Antibody Fv designs against a Boletales Crinkler domain protein

Target, a Crinkler effector protein N-terminal domain-containing protein from Boletales (possibly one domain of it): METLTLNCWVRAQDVSGIFEINISKSMTVGALKKAIKNKQPATFHDIDASRLSLYKPREPVAEPHEENLSNIVLSELGEPLPPLRKLSDLFTAAPPETHIHIIVGMYIAATIIACSYH

Starting Fv, with VH and VL each numbered sequentially: VH: EVQLVESGGGLVQPGGSLRLSCAASGYSFIFYATNWVRQAPGKGLEWVGWIIAFLDKSTYAADFKRRFTFSLDTSKSTAYLQMNSLRAEDTAVYYCAKNKDPEPEKFHGLAVWGQGTLVTVSS VL: DIQMTQSPSSLSASVGDRVTITCSASQDISKNLNWYQQKPGKAPKVLIYFADNLESGVPSRFSGSGSGTDFTLTISSLQPEDFATYYCQQGYNEPFTFGQGTKVEIK

Predicted starting complex, target first:
């Protein structure tokens, strides 16, 4: 069973909070949410895994991560990944090892996101 | 166990500045708003404002917008209240408090409070 | 800003009394009203959220009711530990304003 190593970053954290997840490509985005919550128990202690929203940037986020992550606008990342989508459908080749592949957020109603832009 | 601990209170002269800290533990700090509430001696509760890391959002009650600034250090799960141009009427116990729910549209009260830190503004 | 007015400002009661505190909002806030208890030298503690939901660990003698502009906190049989100051707070719109408080004292 082929595995992925995915570098993840929870939005609003310092870049020292970048972490990796090793997961089978046959697993879903929903399973990835559970793996992320289990890897970061303090960060997600009282947040159910189903509440997470995962984003795959069109281009993995290269170094320097601090600068490039500070420029991330959630509305520009596209839609959150659907929970039932297989990781094999999202990552057909091994992702670049020094890049951020997954941005982690939480579902927020569109009205509240619009207010945050101000 | 969810905890918030304020620190940084003390005596300051009018026109002075102080930075309060709110160290949080036991919950998903970046997804919940951290609120600041103050209480002057013998008086009621006054909402100062809140900051929400995940939304990059801060809101201040009108009386505080010009003199008070919220900030965060998410690596330390700590919120800060910078108070400038302090006046005698700013003398109060300052609390930080956690929302019950992470959704900002569900303001179902302040579920956990710190013990407060006293700020005294006097010559 | 939404003004929250509590009544009465203070009251004296005996252990076992039924106590009613009211809170009025300057506009319709639906059920976005929370109640807190504060004892001297202590931080406030949430009792009731969303007008009528009892917070976990709060005794069942506390209850809340109301919607729109008028809200009530009821203590069905006052106990010695209930002598405190009570605050309402609206959760409808920023700034999330508090009422001025109601002090409940022993008679």
């Amino acid at each position: 069973m082929e595995t992925l190593t995915l570098n993840c970053w929870v939005r609003a954290q310092d870049v020292s909070g970048i972490f990796e997840i090793n997961i089978s490509k046959s697993m879903t985005v929903g399973a990835l949410k559970k793996a992320i919550k289990n890897k970061q128990p303090a960060t997600f202690h009282d947040i159910d895994a189903s509440r997470l929203s995962l984003y795959k940037p069109r281009e993995p986020v290269a170094e320097p991560h601090e600068e490039n992550l500070s420029n991330i606008v959630l509305s520009e990342l596209g839609e959150p990944l659907p929970p039932l989508r297989k990781l094999s459908d999202l990552f057909t080749a091994a992702p670049p090892e020094t890049h951020i592949h997954i941005i982690v957020g939480m579902y927020i109603a569109a009205t509240i996101i619009a207010c945050s832009y101000h | 166990e969810v905890q918030l601990v304020e620190s940084g209170g003390g005596l300051v002269q009018p026109g002075g500045s102080l930075r309060l800290s709110c160290a949080a533990s036991g919950y998903s700090f970046i997804f919940y708003a951290t609120n600041w509430v103050r209480q002057a001696p013998g008086k009621g509760l006054e909402w100062v404002g809140w900051i929400i890391a995940f939304l990059d959002k801060s809101t201040y009650a009108a009386d505080f917008k010009r003199r008070f600034t919220f900030s965060l250090d998410t690596s330390k799960s700590t919120a800060y209240l910078q108070m400038n141009s302090l006046r005698a009427e700013d003398t109060a116990v300052y609390y930080c408090a956690k929302n019950k729910d992470p959704e900002p549209e569900k303001f179902h009260g302040l579920a956990v409070w710190g013990q407060g830190t006293l700020v005294t503004v006097s010559s | 800003d939404i003004q929250m007015t509590q009544s009465p400002s203070s009251l004296s009661a005996s252990v076992g009394d039924r106590v009613t505190i009211t809170c009025s909002a300057s506009q319709d806030i639906s059920k976005n009203l929370n109640w807190y208890q504060q004892k001297p030298g202590k931080a406030p503690k949430v009792l009731i959220y969303f007008a009528d939901n009892l917070e976990s660990g709060v005794p069942s003698r506390f209850s809340g009711s109301g919607s729109g502009t008028d809200f009530t906190l009821t203590i069905s049989s006052l106990q010695p530990e209930d002598f405190a100051t009570y605050y309402c707070q609206q959760g409808y719109n920023e700034p999330f304003t508090f009422g001025q408080g109601t002090k409940v004292e022993i008679k």

Every statement about binding came from a prediction, with structures and outcomes alike computed rather than measured.

1. With VH F54M in CDR-H2, the Fv was predicted to bind better than the starting design, which could not be placed reliably on the target. M54 lay against target R11 and G105 and hydrogen-bonded to R11 through its backbone. A flexible side chain may have fitted where a rigid ring could not. This design became the template.

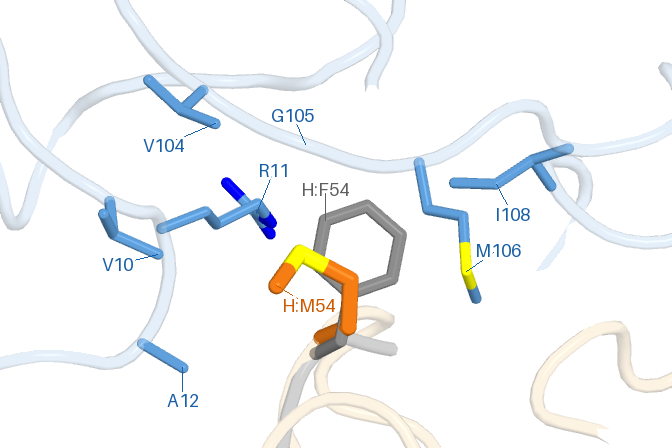
VH F54M near target R11 and G105, with the old side chain gray, the new one orange and target residues blue. These views use one predicted model apiece and draw its polar contacts as dashes; the description keeps to bonds found in a majority of the models.

2. Under VH S28D in CDR-H1, the modelled interaction was strongly disfavored. S28 had hydrogen-bonded to target D46 and the backbone of T43, whereas the mutant had no dependable pose. A carboxylate beside D46 would probably have been repelled, disrupting that network. S28 was kept.

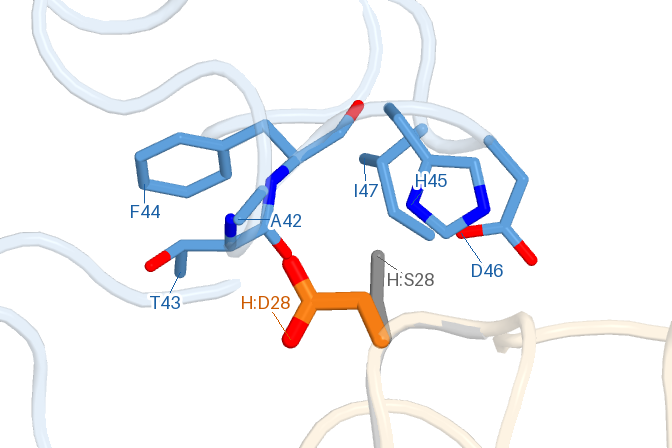
VH S28D, overlaid on the template's pose, near target T43, H45 and D46.

3. According to the prediction, VH D56Y in CDR-H2 bound better than the template. D56 had only grazed target R11, while tyrosine rested against R11 and A12 and hydrogen-bonded to the A12 backbone. VH L55 also gained contact with target I112. Despite the nearby arginine, a broad ring seemed more useful than a negative charge, and Y56 joined the template.

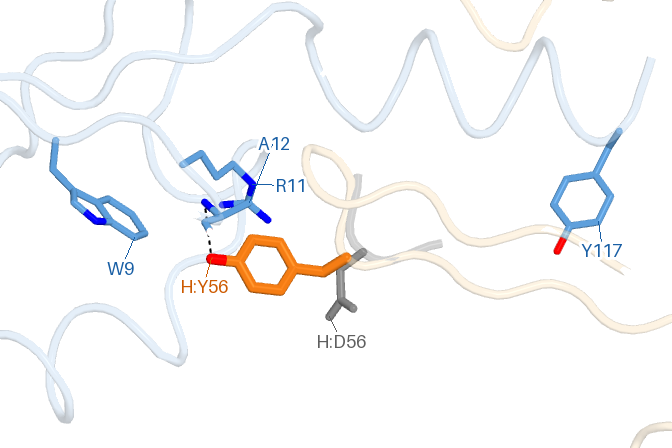
VH D56Y with target W9, R11 and A12.

4. Adding VH E103N in CDR-H3 left predicted binding about the same. The salt bridge from E103 to target R51 gave way to marginal contact with R51 and I112. However, VH D101 formed its own bridge to R51, and VH I30 settled against target A12 and Q13, which may have compensated. The mutation was not carried forward.

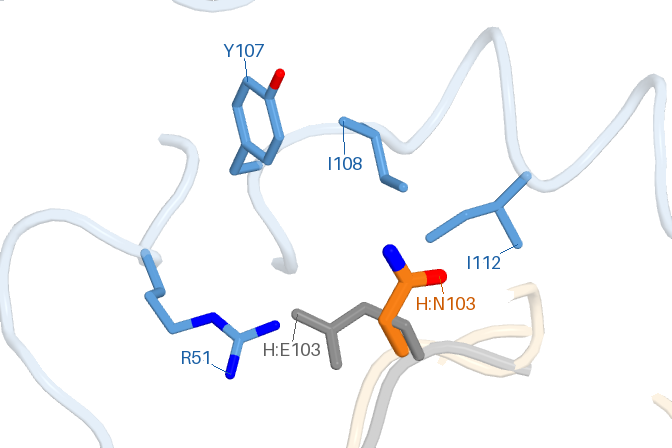
VH E103N with target R51 and I112.

5. When VH Y56H was made, the Fv was expected to bind worse. Histidine stayed against target R11 and hydrogen-bonded to it, but lost tyrosine's packing and hydrogen bond at A12. That loss apparently outweighed a new contact between VH S28 and target I47, and Y56 stayed.

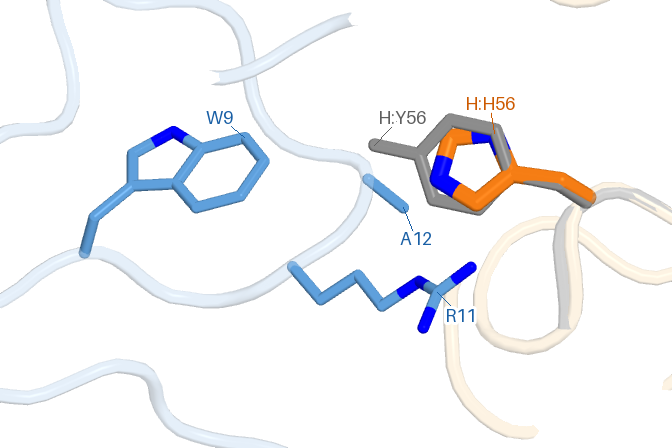
VH Y56H beside target R11 and A12.

6. VH I30T in CDR-H1 made the computed interaction far less favorable, leaving no trustworthy pose. I30 had only brushed target V10, R11, Q13 and T43, so its contacts did not explain the size of the effect. The template was unchanged.

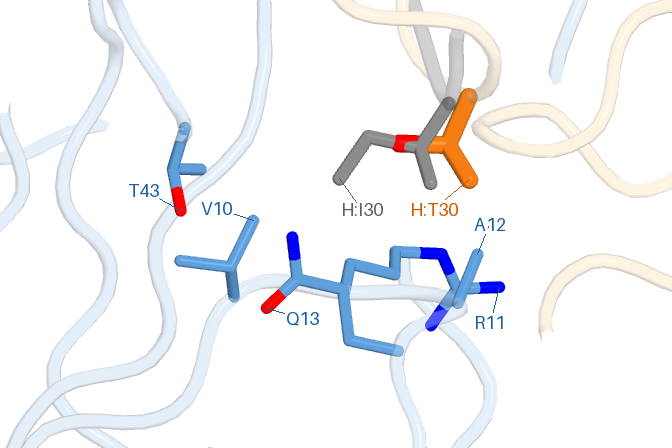
VH I30T with target V10, R11, Q13 and T43.

7. The prediction placed VH I30Q far below the template. The light contacts of I30 again gave way to an uncertain placement. Both a short and a long polar residue had now fared badly, suggesting that isoleucine's hydrophobicity or shape supported the loop. I30 was retained.

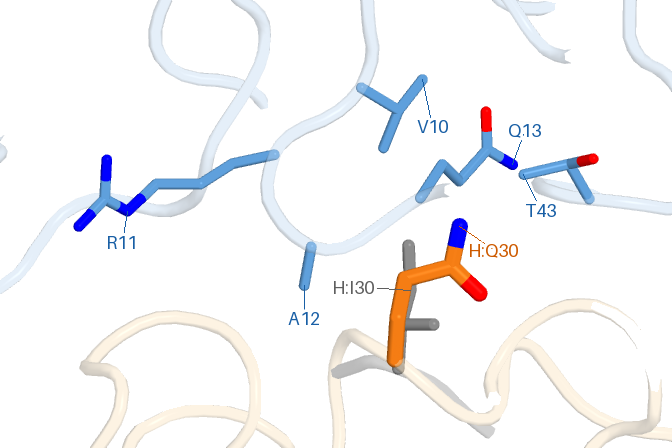
VH I30Q among target V10, R11, Q13 and T43.

8. Introducing VL N93T in CDR-L3 made essentially no difference to expected binding. N93 had just reached target H118, and threonine made no consistent contact, so the position appeared peripheral. The template kept N93.

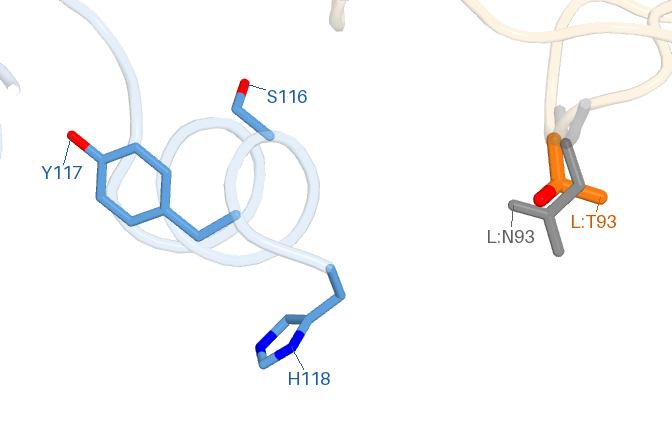
VL N93T near target S116, Y117 and H118.

9. With VH Y56K, the Fv was predicted to bind worse. Lysine hydrogen-bonded to the backbone of target S70, but gave up tyrosine's hold on A12 and brought a positive charge close to R11. Repulsion probably added to the cost of losing A12, a loss shared with histidine. Y56 remained.

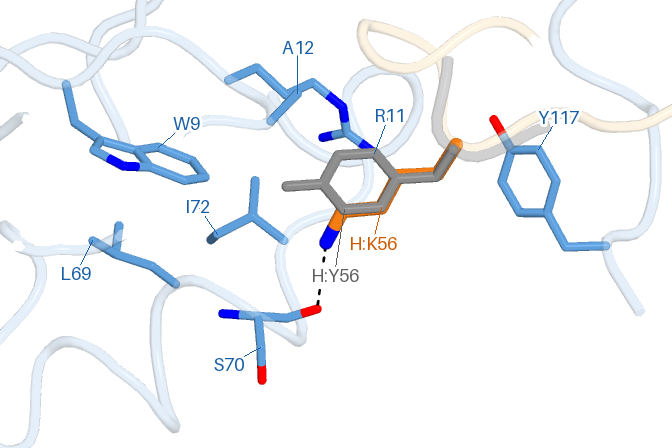
VH Y56K with target R11, A12 and S70.

10. Under VH P104L in CDR-H3, the modelled interaction was disfavored. Proline had packed against target I112, which the larger leucine hardly reached, although VH S28 gained contact with target I47. Proline's constrained backbone may have held the loop in a useful shape, and it was kept.

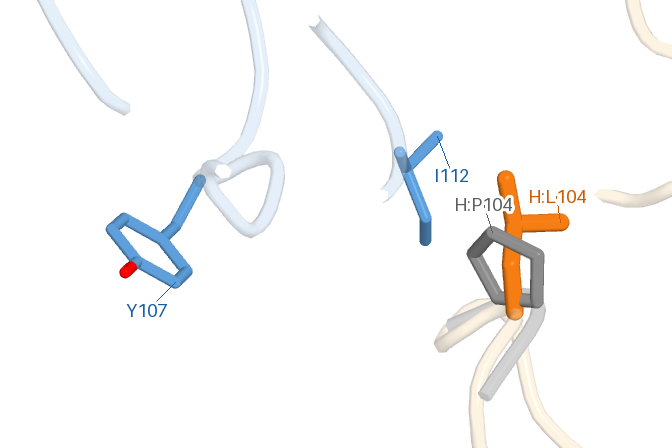
VH P104L beside target Y107 and I112.

11. According to the prediction, VH F31H in CDR-H1 bound far worse than the template. F31 had nestled among target F44, I47, L52 and M106, whereas the mutant could not be positioned with confidence. This hydrophobic patch likely suited a phenyl ring much better than a smaller, polar imidazole. F31 stayed.

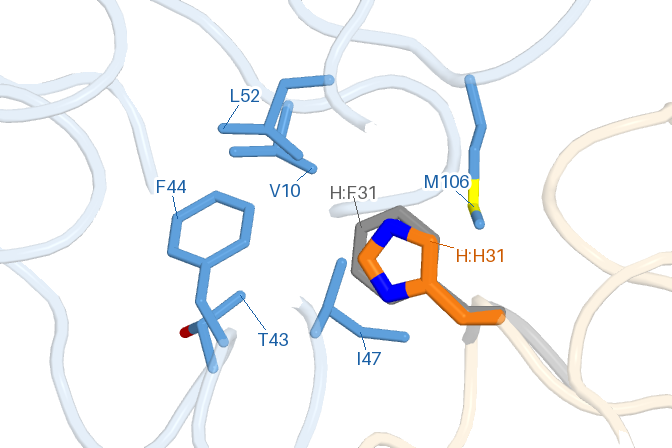
VH F31H, overlaid on the template's pose, with target F44, I47, L52 and M106.

12. Adding VH E105P in CDR-H3 weakened computed binding. E105 had only skimmed target I112, and proline made no lasting contact, while VH E103 gained packing against target R51. These small changes did not clearly explain the result, though proline may have restricted the loop unfavorably. The mutation was dropped.

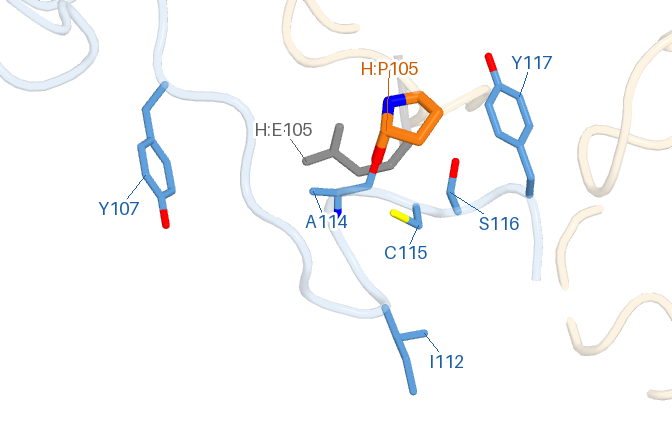
VH E105P near target Y107, I112 and A114.

13. When VH E105W was made, the Fv was expected to bind better. In place of glutamate's glancing contact, tryptophan lay across target Y107 and the helical residues A110, T111 and A114. VH I30 gained packing against target V10, A12 and Q13, while VH L55 and P104 lost theirs against I112. The indole's coverage of a largely nonpolar surface plausibly outweighed those losses. W105 entered the template.

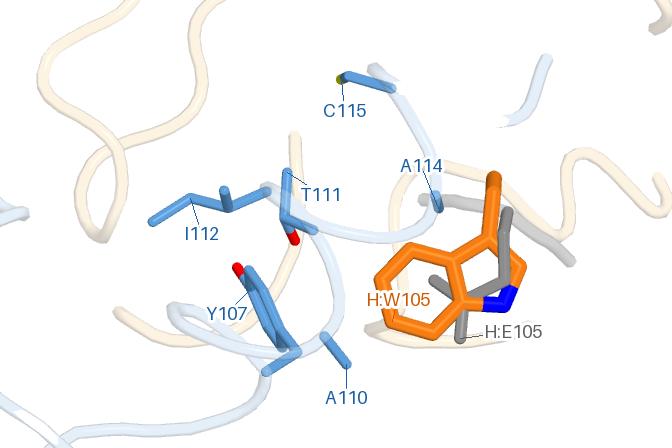
VH E105W with target Y107, A110, T111 and A114.

14. VH L55W in CDR-H2 made the modelled interaction less favorable. Leucine had rested on target Y107, whereas tryptophan met M106 and I108. VH M54 and P102 gained contacts with target M106 and I47, respectively, but Y107 lost its packing with VH M54 and its hydrogen bond with the VH F31 backbone. VH I30 also lost packing against target A12. The extra bulk seemed to unsettle its neighbors, and L55 was retained.

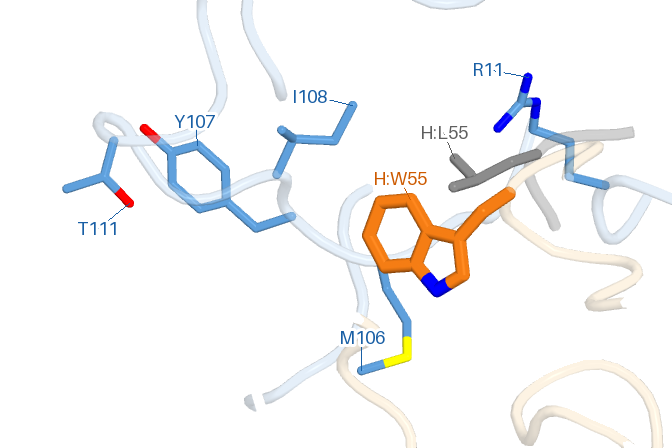
VH L55W beside target M106, Y107 and I108.

15. The prediction had VH G26Y in CDR-H1 binding worse than the template. Glycine's backbone hydrogen bond to target H45 was replaced by faint contact. VH S28 lost its bond to the target T43 backbone and its own backbone bond to D46, and VH I30 lost packing against target A12. Glycine may have permitted a loop conformation that tyrosine could not readily adopt. G26 stayed.

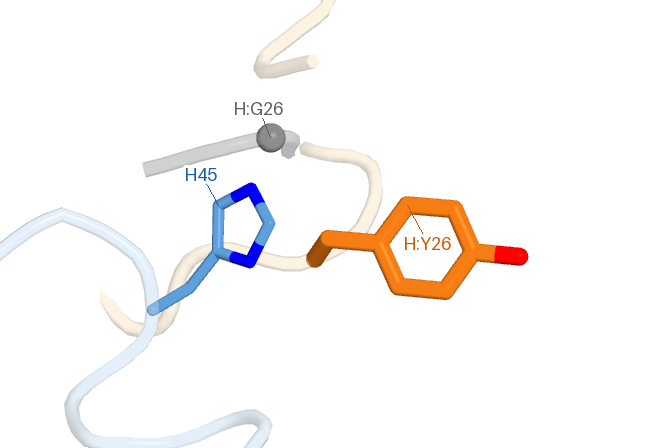
VH G26Y next to target H45.

The best design overall was VH F54M+D56Y+E105W. It was predicted to bind far better than the start, with moderate confidence in its modelled interface.

Final sequence: VH: EVQLVESGGGLVQPGGSLRLSCAASGYSFIFYATNWVRQAPGKGLEWVGWIIAMLYKSTYAADFKRRFTFSLDTSKSTAYLQMNSLRAEDTAVYYCAKNKDPEPWKFHGLAVWGQGTLVTVSS VL: DIQMTQSPSSLSASVGDRVTITCSASQDISKNLNWYQQKPGKAPKVLIYFADNLESGVPSRFSGSGSGTDFTLTISSLQPEDFATYYCQQGYNEPFTFGQGTKVEIK

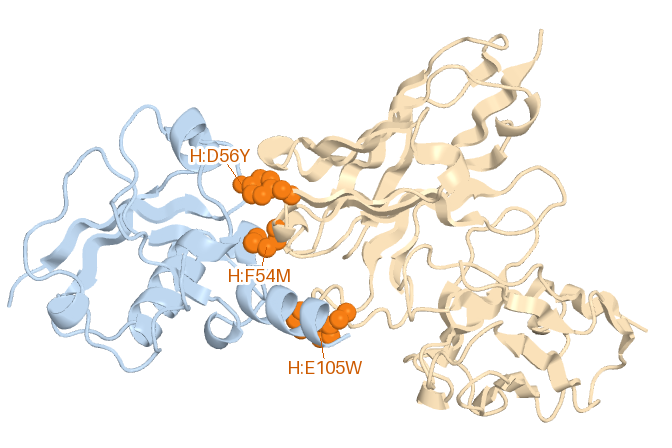
The final complex, with the target pale blue, the Fv pale orange and the side chains of VH F54M+D56Y+E105W as orange spheres.

The predictions favored an interface carried by VH. In CDR-H1, they called for a hydrophobic ring at F31 against target F44, I47, L52 and M106, and for nonpolar isoleucine at position 30. The small residues G26 and S28 supplied hydrogen bonds along target T43, H45 and D46. VH Y32 also bonded to D46, but was never varied.

In CDR-H2, the preferred residues were flexible methionine at 54, leucine at 55 against target Y107, and tyrosine at 56, which engaged both R11 and A12. In CDR-H3, they were proline at 104 and tryptophan at 105, the latter covering target Y107 and the adjoining helix. An acidic residue paired with target R51, a role that either VH E103 or D101 appeared able to fill.

The largest predicted penalties came from an acid at VH 28 and polar replacements at VH 30 or 31. The predictions also argued against bulky aromatics at VH 26 or 55, histidine or lysine at 56, leucine at 104 and proline at 105.